The surface this nanobody covers is built mainly from two helical stretches of its target, a bacterial DUF2892 family protein. They lie far apart in sequence, but together they present a patch of alanine, leucine, isoleucine and tyrosine side chains, mixed with charged glutamates, arginines and a lysine.

The target sequence is: MLHAEDRTSRDRVRHSTAPKVNREIDRQTNSNIRRYANSNEEVINRRIAELDQEWDIERVLEANASTLALTGLLLGLTVNRKWLALPTVVLSFLLQHSLQGWCPPLPLFRRLGVRTRGEIDREKYELKALLEGR

The starting nanobody is: QVQLVESGGGLVQAGGSLRLSCAASGYTDSIRLMGWYRQAPGKERELVAGILLSSDVTYYADSVKGRFTISRDNAKNTVYLQMNSLKPEDTAVYYCAAYVYDPGFQRYWGQGTQVTVSS

Folding the sequences together gives this model.
């Protein structure tokens, strides 16, 4: 099971994110938990299902990079070979993220509120605890 | 293993106040929720108050809202229940509970502390 301190210390994305952005993400997570705190079990279970479907930052980066790389590859093969620069740059950023936990698009997605799986799971497990404790 | 020790119970007159403490020891860093329950003789154990440890969200039974306050001290792994404006109906054994997530929730109970409110 996830130990909050150990898992948080391993979250490379949070370490690479500006503290102000992390605090806003955490504030919104706590606000969501407060909003559901007095809700019935059906509403809370529905929220938990929504959290299971929420895309984490890794999935968002992978989907974005894959889409752009495929688009650039198709254009490079059909319109102009200069479009091959797009897959090259995007895949270089994805490799950087894999190695360092940061890449140039990361600050944008984090500012938009895209959470790590650990951050999403914190909300989920606190809501589950609420249901068990009632 | 998590161990819970309650303290602060006793006899008090109606309208008085008591503060219960629950100290958690052992493997405490996986605790997600701590709370207080009470059981009067011949009745089922009922929720009194709870606190979610990551968010500090609190919740209360309707019968105690406005009179009881749950709080905690992160540095000491201790949860408090401040009980004000006590009524004879509040007489019960008060139990501390901790909920730990370690695939599935594991619930741990304290030994209970008697609270008696006299008229």
């Amino acid at each position: 099971m996830l130990h909050a301190e150990d898992r948080t210390s391993r979250d490379r994305v949070r370490h690479s994110t500006a503290p102000k952005v992390n605090r806003e993400i955490d504030r919104q997570t706590n606000s969501n938990i407060r909003r559901y705190a007095n809700s019935n079990e059906e509403v809370i279970n529905r929220r938990i299902a929504e959290l299971d479907q929420e895309w984490d930052i890794e999935r968002v980066l992978e989907a974005n990079a894959s889409t752009l790389a495929l688009t650039g590859l198709l254009l490079g093969l059909t319109v102009n070979r200069k479009w091959l620069a797009l897959p090259t740059v995007v895949l270089s950023f994805l490799l950087q993220h894999s190695l360092q936990g940061w890449c140039p698009p990361l600050p944008l997605f984090r500012r938009l509120g895209v959470r790590t799986r650990g951050e999403i799971d914190r909300e989920k497990y606190e809501l589950k605890a609420l249901l068990e404790g009632r | 293993q998590v161990q819970l020790v309650e303290s602060g119970g006793g006899l008090v007159q109606a309208g008085g106040s008591l503060r219960l403490s629950c100290a958690a020891s052992g493997y405490t860093d996986s605790i997600r929720l701590m709370g207080w329950y009470r059981q009067a003789p011949g009745k089922e154990r009922e929720l009194v108050a709870g606190i979610l440890l990551s968010s500090d969200v609190t919740y209360y039974a309707d019968s105690v809202k406005g009179r009881f306050t749950i709080s905690r001290d992160n540095a000491k792994n201790t949860v408090y229940l401040q009980m004000n404006s006590l009524k004879p109906e509040d007489t019960a054994v008060y139990y501390c509970a901790a909920y730990v997530y370690d695939p599935g929730f594991q619930r741990y109970w304290g030994q209970g502390t008697q609270v008696t409110v006299s008229s």

Nothing here has been measured: all structures and effects on binding are computed. Each design makes one or more replacements in the template, meaning the best binder so far, which at first is the starting nanobody.

Upon Ser30Gly, in the binder's CDR1 loop, the complex is predicted to form about as readily as before. Neither serine nor glycine keeps a lasting contact with the target, so removing the side chain probably costs the interface little. The template keeps Ser30.

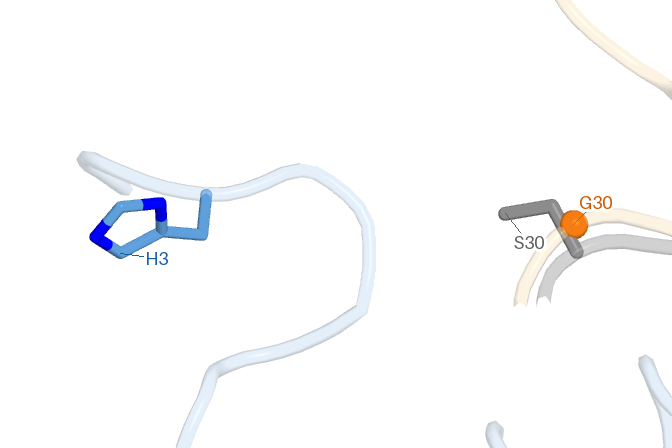
Ser30Gly near target His3, with the old side chain in gray, the new residue in orange and the target in blue. Only one of the repeated predictions is pictured each time, with dashes for its possible hydrogen bonds; the description keeps to bonds found in a majority of the models.

When Ser55Pro is introduced into the template's CDR2, predicted binding declines. Binder Ser55 rests against target Asn30 and Ile33, and hydrogen bonds to target Glu126 through both its backbone and its hydroxyl. The variant cannot be placed reliably, but proline has neither a backbone NH nor a side-chain donor, so it may leave that glutamate short of partners. Ser55 stays.

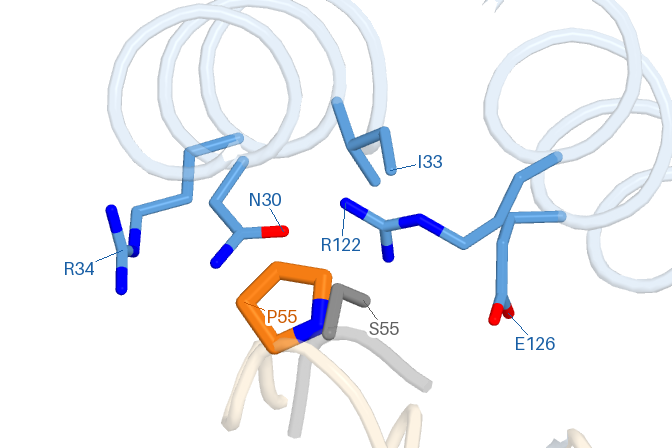
Ser55Pro with target Asn30, Ile33, Arg34, Arg122 and Glu126.

Introduced one position earlier, Ser54Asp lowers the computed affinity. Binder Ser54 touches target Arg122 and, like its neighbor, bonds to target Glu126 through backbone and side chain. The aspartate's contacts are uncertain. Although it could in principle pair with the arginine, a likely explanation is that it replaces a hydrogen bond donor with a negative charge beside the negative glutamate. The replacement is dropped.

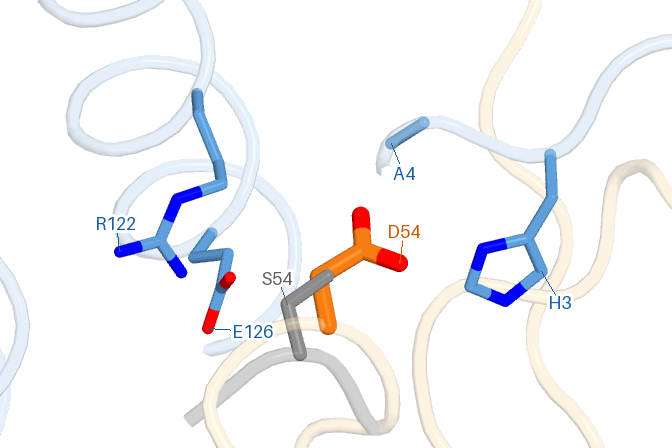
Ser54Asp with target His3, Ala4, Arg122 and Glu126.

In terms of predicted binding, Ser55Asp together with Phe105Pro in CDR3 is a large step backward from the template. Binder Phe105 lies across target Lys128, Ala129 and Glu132, a surface that proline could hardly cover, while aspartate at binder position 55 would bring a like charge toward target Glu126. No dependable structure emerges, and the loss cannot be assigned to either replacement alone. Neither is kept.

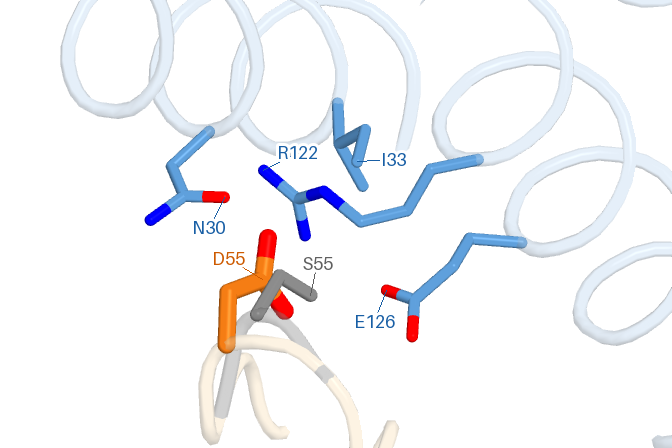
Ser55Asp, laid onto the earlier design's pose, with target Asn30, Ile33, Arg122 and Glu126.

With Ser55Lys, the binder is expected to bind much less tightly. A positive charge near target Glu126 sounds attractive, but serine makes its hydrogen bonds close to the backbone, whereas lysine carries its charge at the end of a long chain. The bound arrangement is unresolved, so a poor fit beside target Asn30 and Ile33 is only an inference. The template is unchanged.

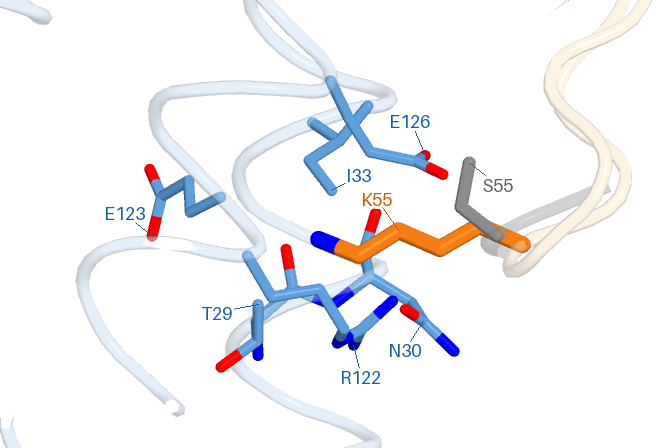
Ser55Lys, overlaid on the earlier design's pose, with target residues including Asn30, Ile33 and Glu126.

Judged against the template, the Phe105Val variant's modelled hold on the target is looser. Valine is still hydrophobic, but much shorter than phenylalanine. Its placement is uncertain, and it plausibly cannot span target Ala129 and the hydrocarbon stems of Lys128 and Glu132 as the ring does. Valine is not adopted.

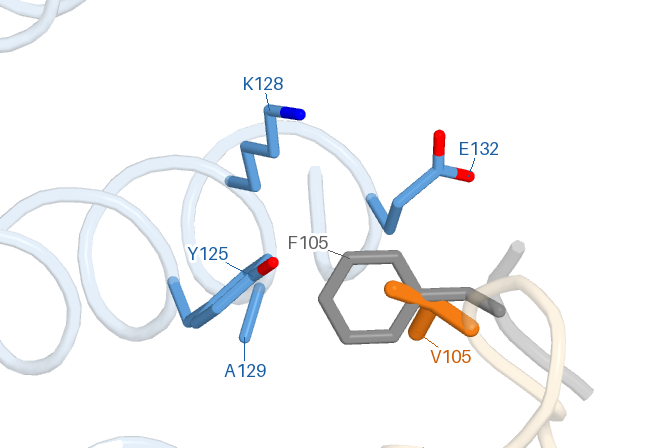
Phe105Val with target Tyr125, Lys128, Ala129 and Glu132.

Upon Arg32Met in CDR1, the complex is predicted to form more readily. The binder's arginine only grazes target Leu2 and Ala129, while methionine settles against target Tyr125, Glu126 and Ala129. A flexible, uncharged side chain seems to suit this spot, where it can cover an aromatic ring and a methyl group without the cost of pulling a charge out of water. Met32 joins the template.

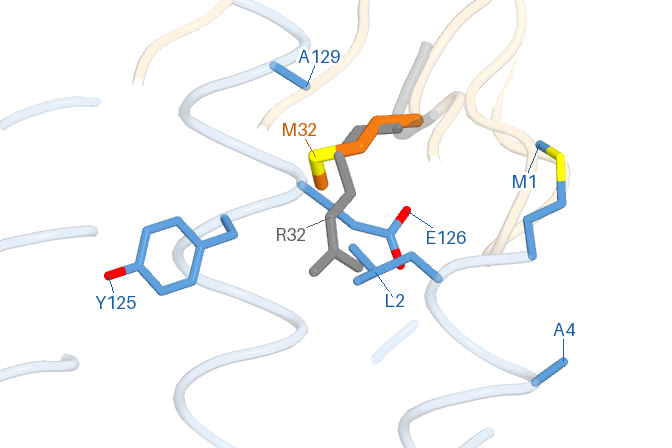
Arg32Met with target residues including Leu2, Tyr125, Glu126 and Ala129.

When Phe105Trp is introduced into this new template, computed binding improves. Tryptophan meets the same target residues as phenylalanine: Lys128, Ala129 and Glu132. The gain may come from its larger ring system covering them more fully, which would also fit the decline with the smaller valine. Trp105 is carried forward alongside Met32.

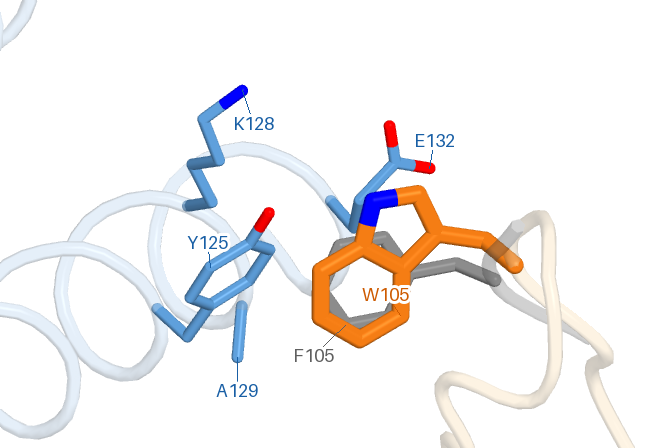
Phe105Trp with target Tyr125, Lys128, Ala129 and Glu132.

Introduced into CDR2, Leu52Ile severely compromises the predicted affinity. Binder Leu52 sits against target Glu126 and Leu130, and the variant yields no trustworthy complex to compare. The two side chains have the same size and similar hydrophobicity, which points to shape: isoleucine branches right beside the backbone, and may fit poorly here or disturb the loop. Leu52 stays.

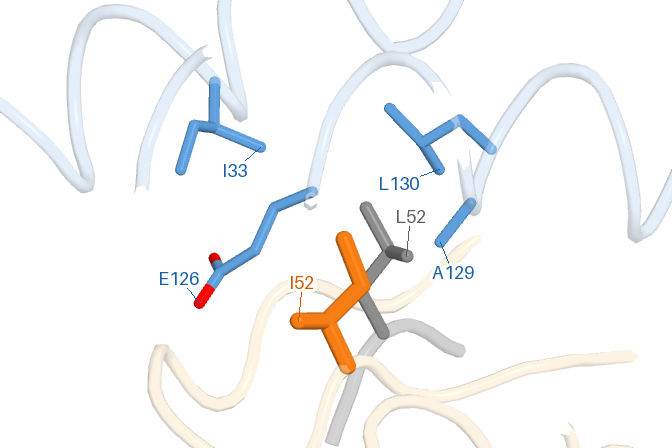
Leu52Ile with target Ile33, Glu126, Ala129 and Leu130.

In terms of modelled binding, Tyr99Phe in CDR3 is neither a gain nor a loss. Both rings lie against target Glu132 and Gly133, suggesting that the hydroxyl is dispensable. Elsewhere, binder Arg107 gains a salt bridge to target Glu132, while binder Leu47 and Tyr59 lose touch with target Arg134. These shifts may offset each other, and the template does not change.

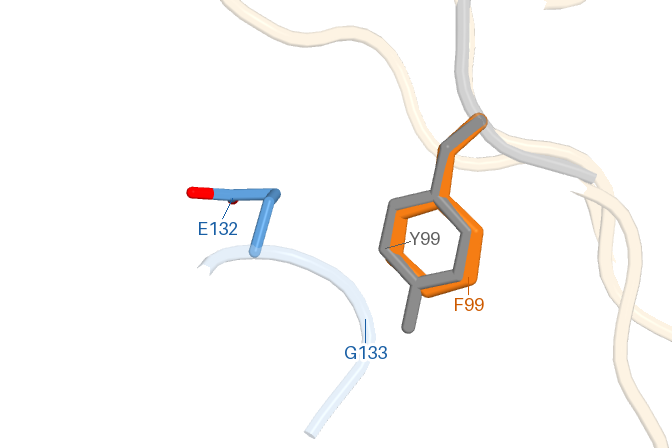
Tyr99Phe with target Glu132 and Gly133.

With Tyr101Asp, also in CDR3, the binder is expected to bind far less tightly. Binder Tyr101 leans on target Tyr125, whereas the short, charged aspartate finds no lasting partner. Binder Leu33 also loses its contact with target Ala129, as does binder Leu52 with target Glu126. The meeting of aromatic rings may therefore help seat the other loops. Tyr101 is retained.

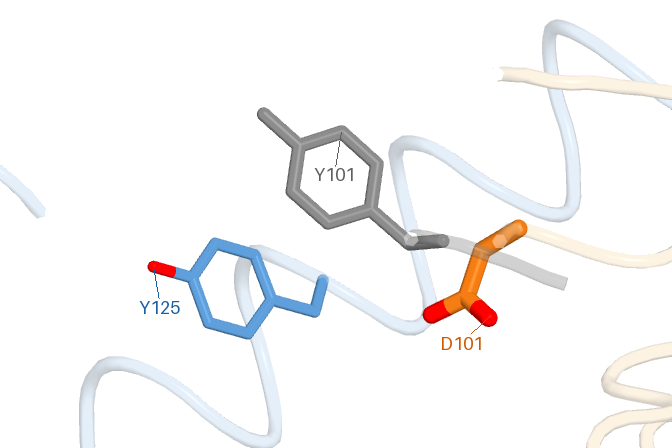
Tyr101Asp with target Tyr125.

Judged against the template, the Leu52Tyr variant has a much looser predicted hold. Where the tyrosine would sit is unclear, but its bulky ring may not fit the space that leucine fills against target Glu126 and Leu130. Taken with the isoleucine result, this suggests a site that is particular about shape. The template again keeps Leu52.

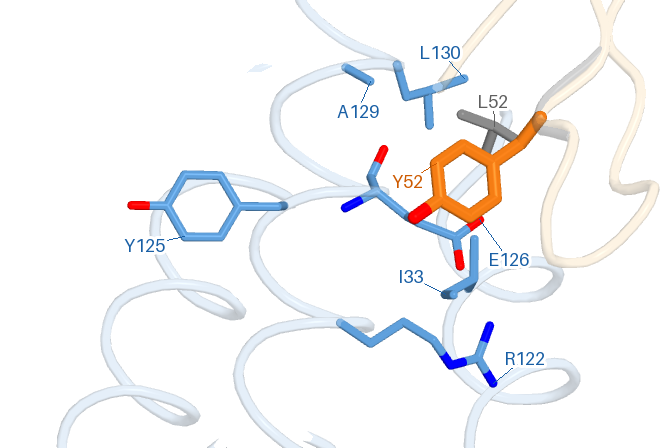
Leu52Tyr, laid onto the earlier design's pose, with target residues including Ile33, Glu126, Ala129 and Leu130.

Upon Tyr59Ile in CDR2 and Tyr99Ile in CDR3, the complex is computed to form more readily. At binder position 59, isoleucine keeps tyrosine's contact with target Leu130 and trades Arg134 for Ala37, a natural partner for an aliphatic side chain. At position 99, it still meets target Glu132 and Gly133.

The surroundings adjust too. Binder Leu33 shifts from target Gly133 to Leu130, binder Arg107 gains a hydrogen bond to the backbone of target Glu132, and binder Leu47 leaves target Arg134. Snugger hydrophobic packing around Leu130 could explain the gain, though neither replacement can be credited alone. Both enter the template.

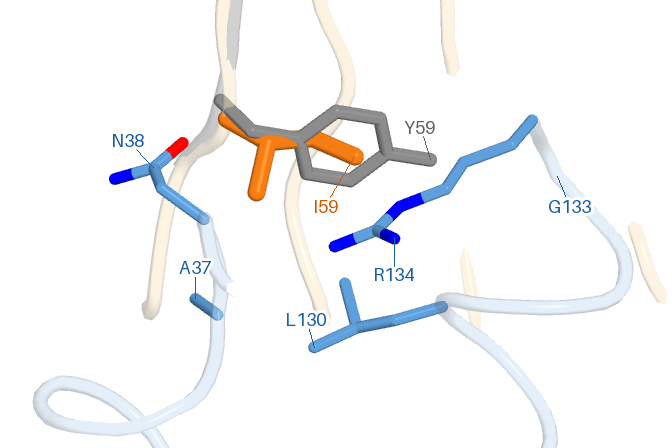
Tyr59Ile with target Ala37, Asn38, Leu130, Gly133 and Arg134.

When Ser55Asn and Ile59Val are introduced together, predicted binding holds steady. Asparagine lacks serine's backbone bond to target Glu126, but still hydrogen bonds to that residue and adds a bond to target Asn30. Valine keeps target Ala37 but no longer reaches Leu130. Binder Leu33 also parts from target Ala129 and Leu130, and binder Leu52 from target Glu126. The new polar bond might compensate, but the contacts do not fully explain the even result. The template keeps Ser55 and Ile59.

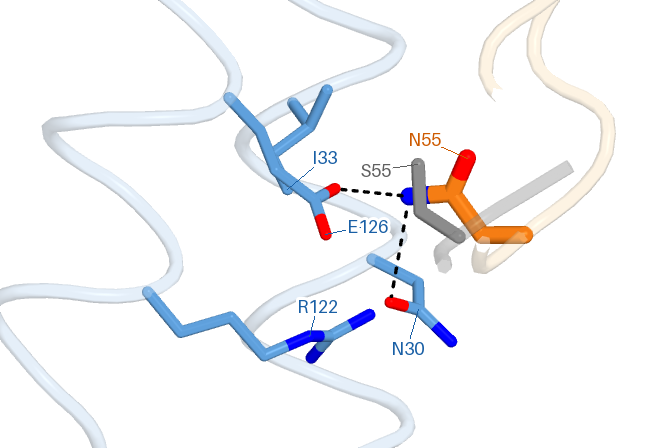
Ser55Asn with target Asn30, Ile33, Arg122 and Glu126.

Introduced as a pair, Leu33Glu in CDR1 and Tyr101Trp in CDR3 reduce the modelled affinity. Binder Leu33 nestles against target Ala129 and Leu130, whereas glutamate only brushes those residues and Gly133. Tryptophan preserves the contact with target Tyr125, and elsewhere binder Ser54 loses a hydrogen bond to target Glu126. A charge on a hydrophobic patch is a plausible cause, but the two replacements are not tested separately. Neither is kept.

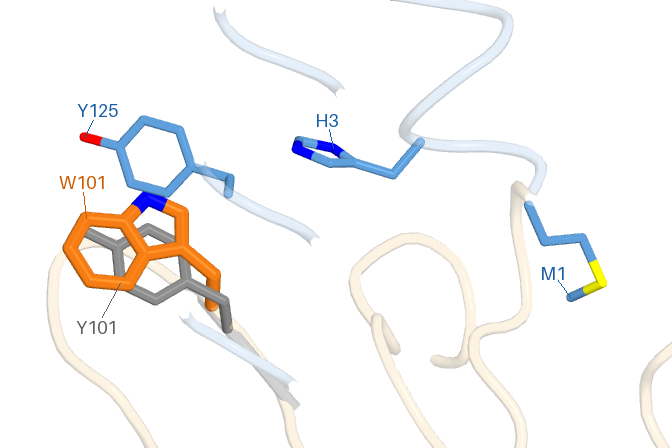
Tyr101Trp with target Met1, His3 and Tyr125.

The best design overall carries Arg32Met, Tyr59Ile, Tyr99Ile and Phe105Trp. It is predicted to bind far better than the starting nanobody, and its interface is modelled with confidence.

Its sequence is: QVQLVESGGGLVQAGGSLRLSCAASGYTDSIMLMGWYRQAPGKERELVAGILLSSDVTIYADSVKGRFTISRDNAKNTVYLQMNSLKPEDTAVYYCAAIVYDPGWQRYWGQGTQVTVSS

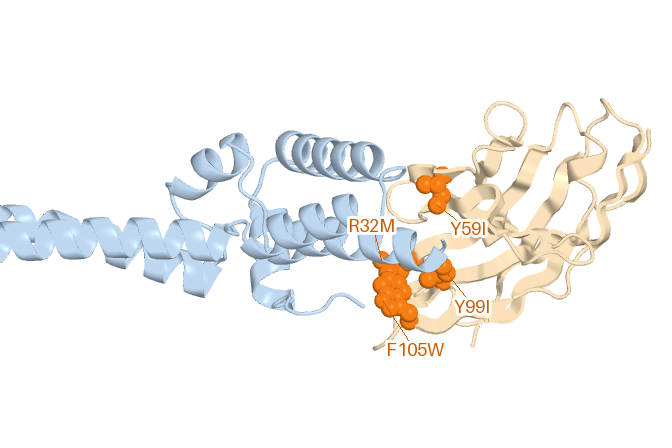
The final complex, with the target in pale blue, the binder in pale orange and the side chains that differ from the start as orange spheres.

What the predictions favor against this target is well-fitted hydrophobic cover around its Ala129 and Leu130. On the binder, that means methionine at 32 and leucines at 33 and 52. Isoleucines at 59 and 99, favored as a pair, extend the cover to target Ala37 and to Glu132 and Gly133. CDR3 does best with large aromatics at 101 and 105: in the final model both touch target Tyr125, and Trp105 also spans target Lys128, Ala129 and Glu132.

The polar anchor is target Glu126, which appears to want small, neutral hydrogen bond donors at binder positions 54 and 55. Serine serves at both, and asparagine is tolerated at 55, at least alongside Val59. Binder Tyr37 and Arg107 bond to the target backbone at Gly133 and Glu132, respectively, and binder Val57 covers target Ile33 and Arg34, though no design tests these positions.

The predictions argue against charge or proline at binder position 55, aspartate at 54 or 101, a small side chain at 105, and probably a charge at 33. They also favor leaving Leu52 alone, since even its isomer is expected to weaken binding sharply.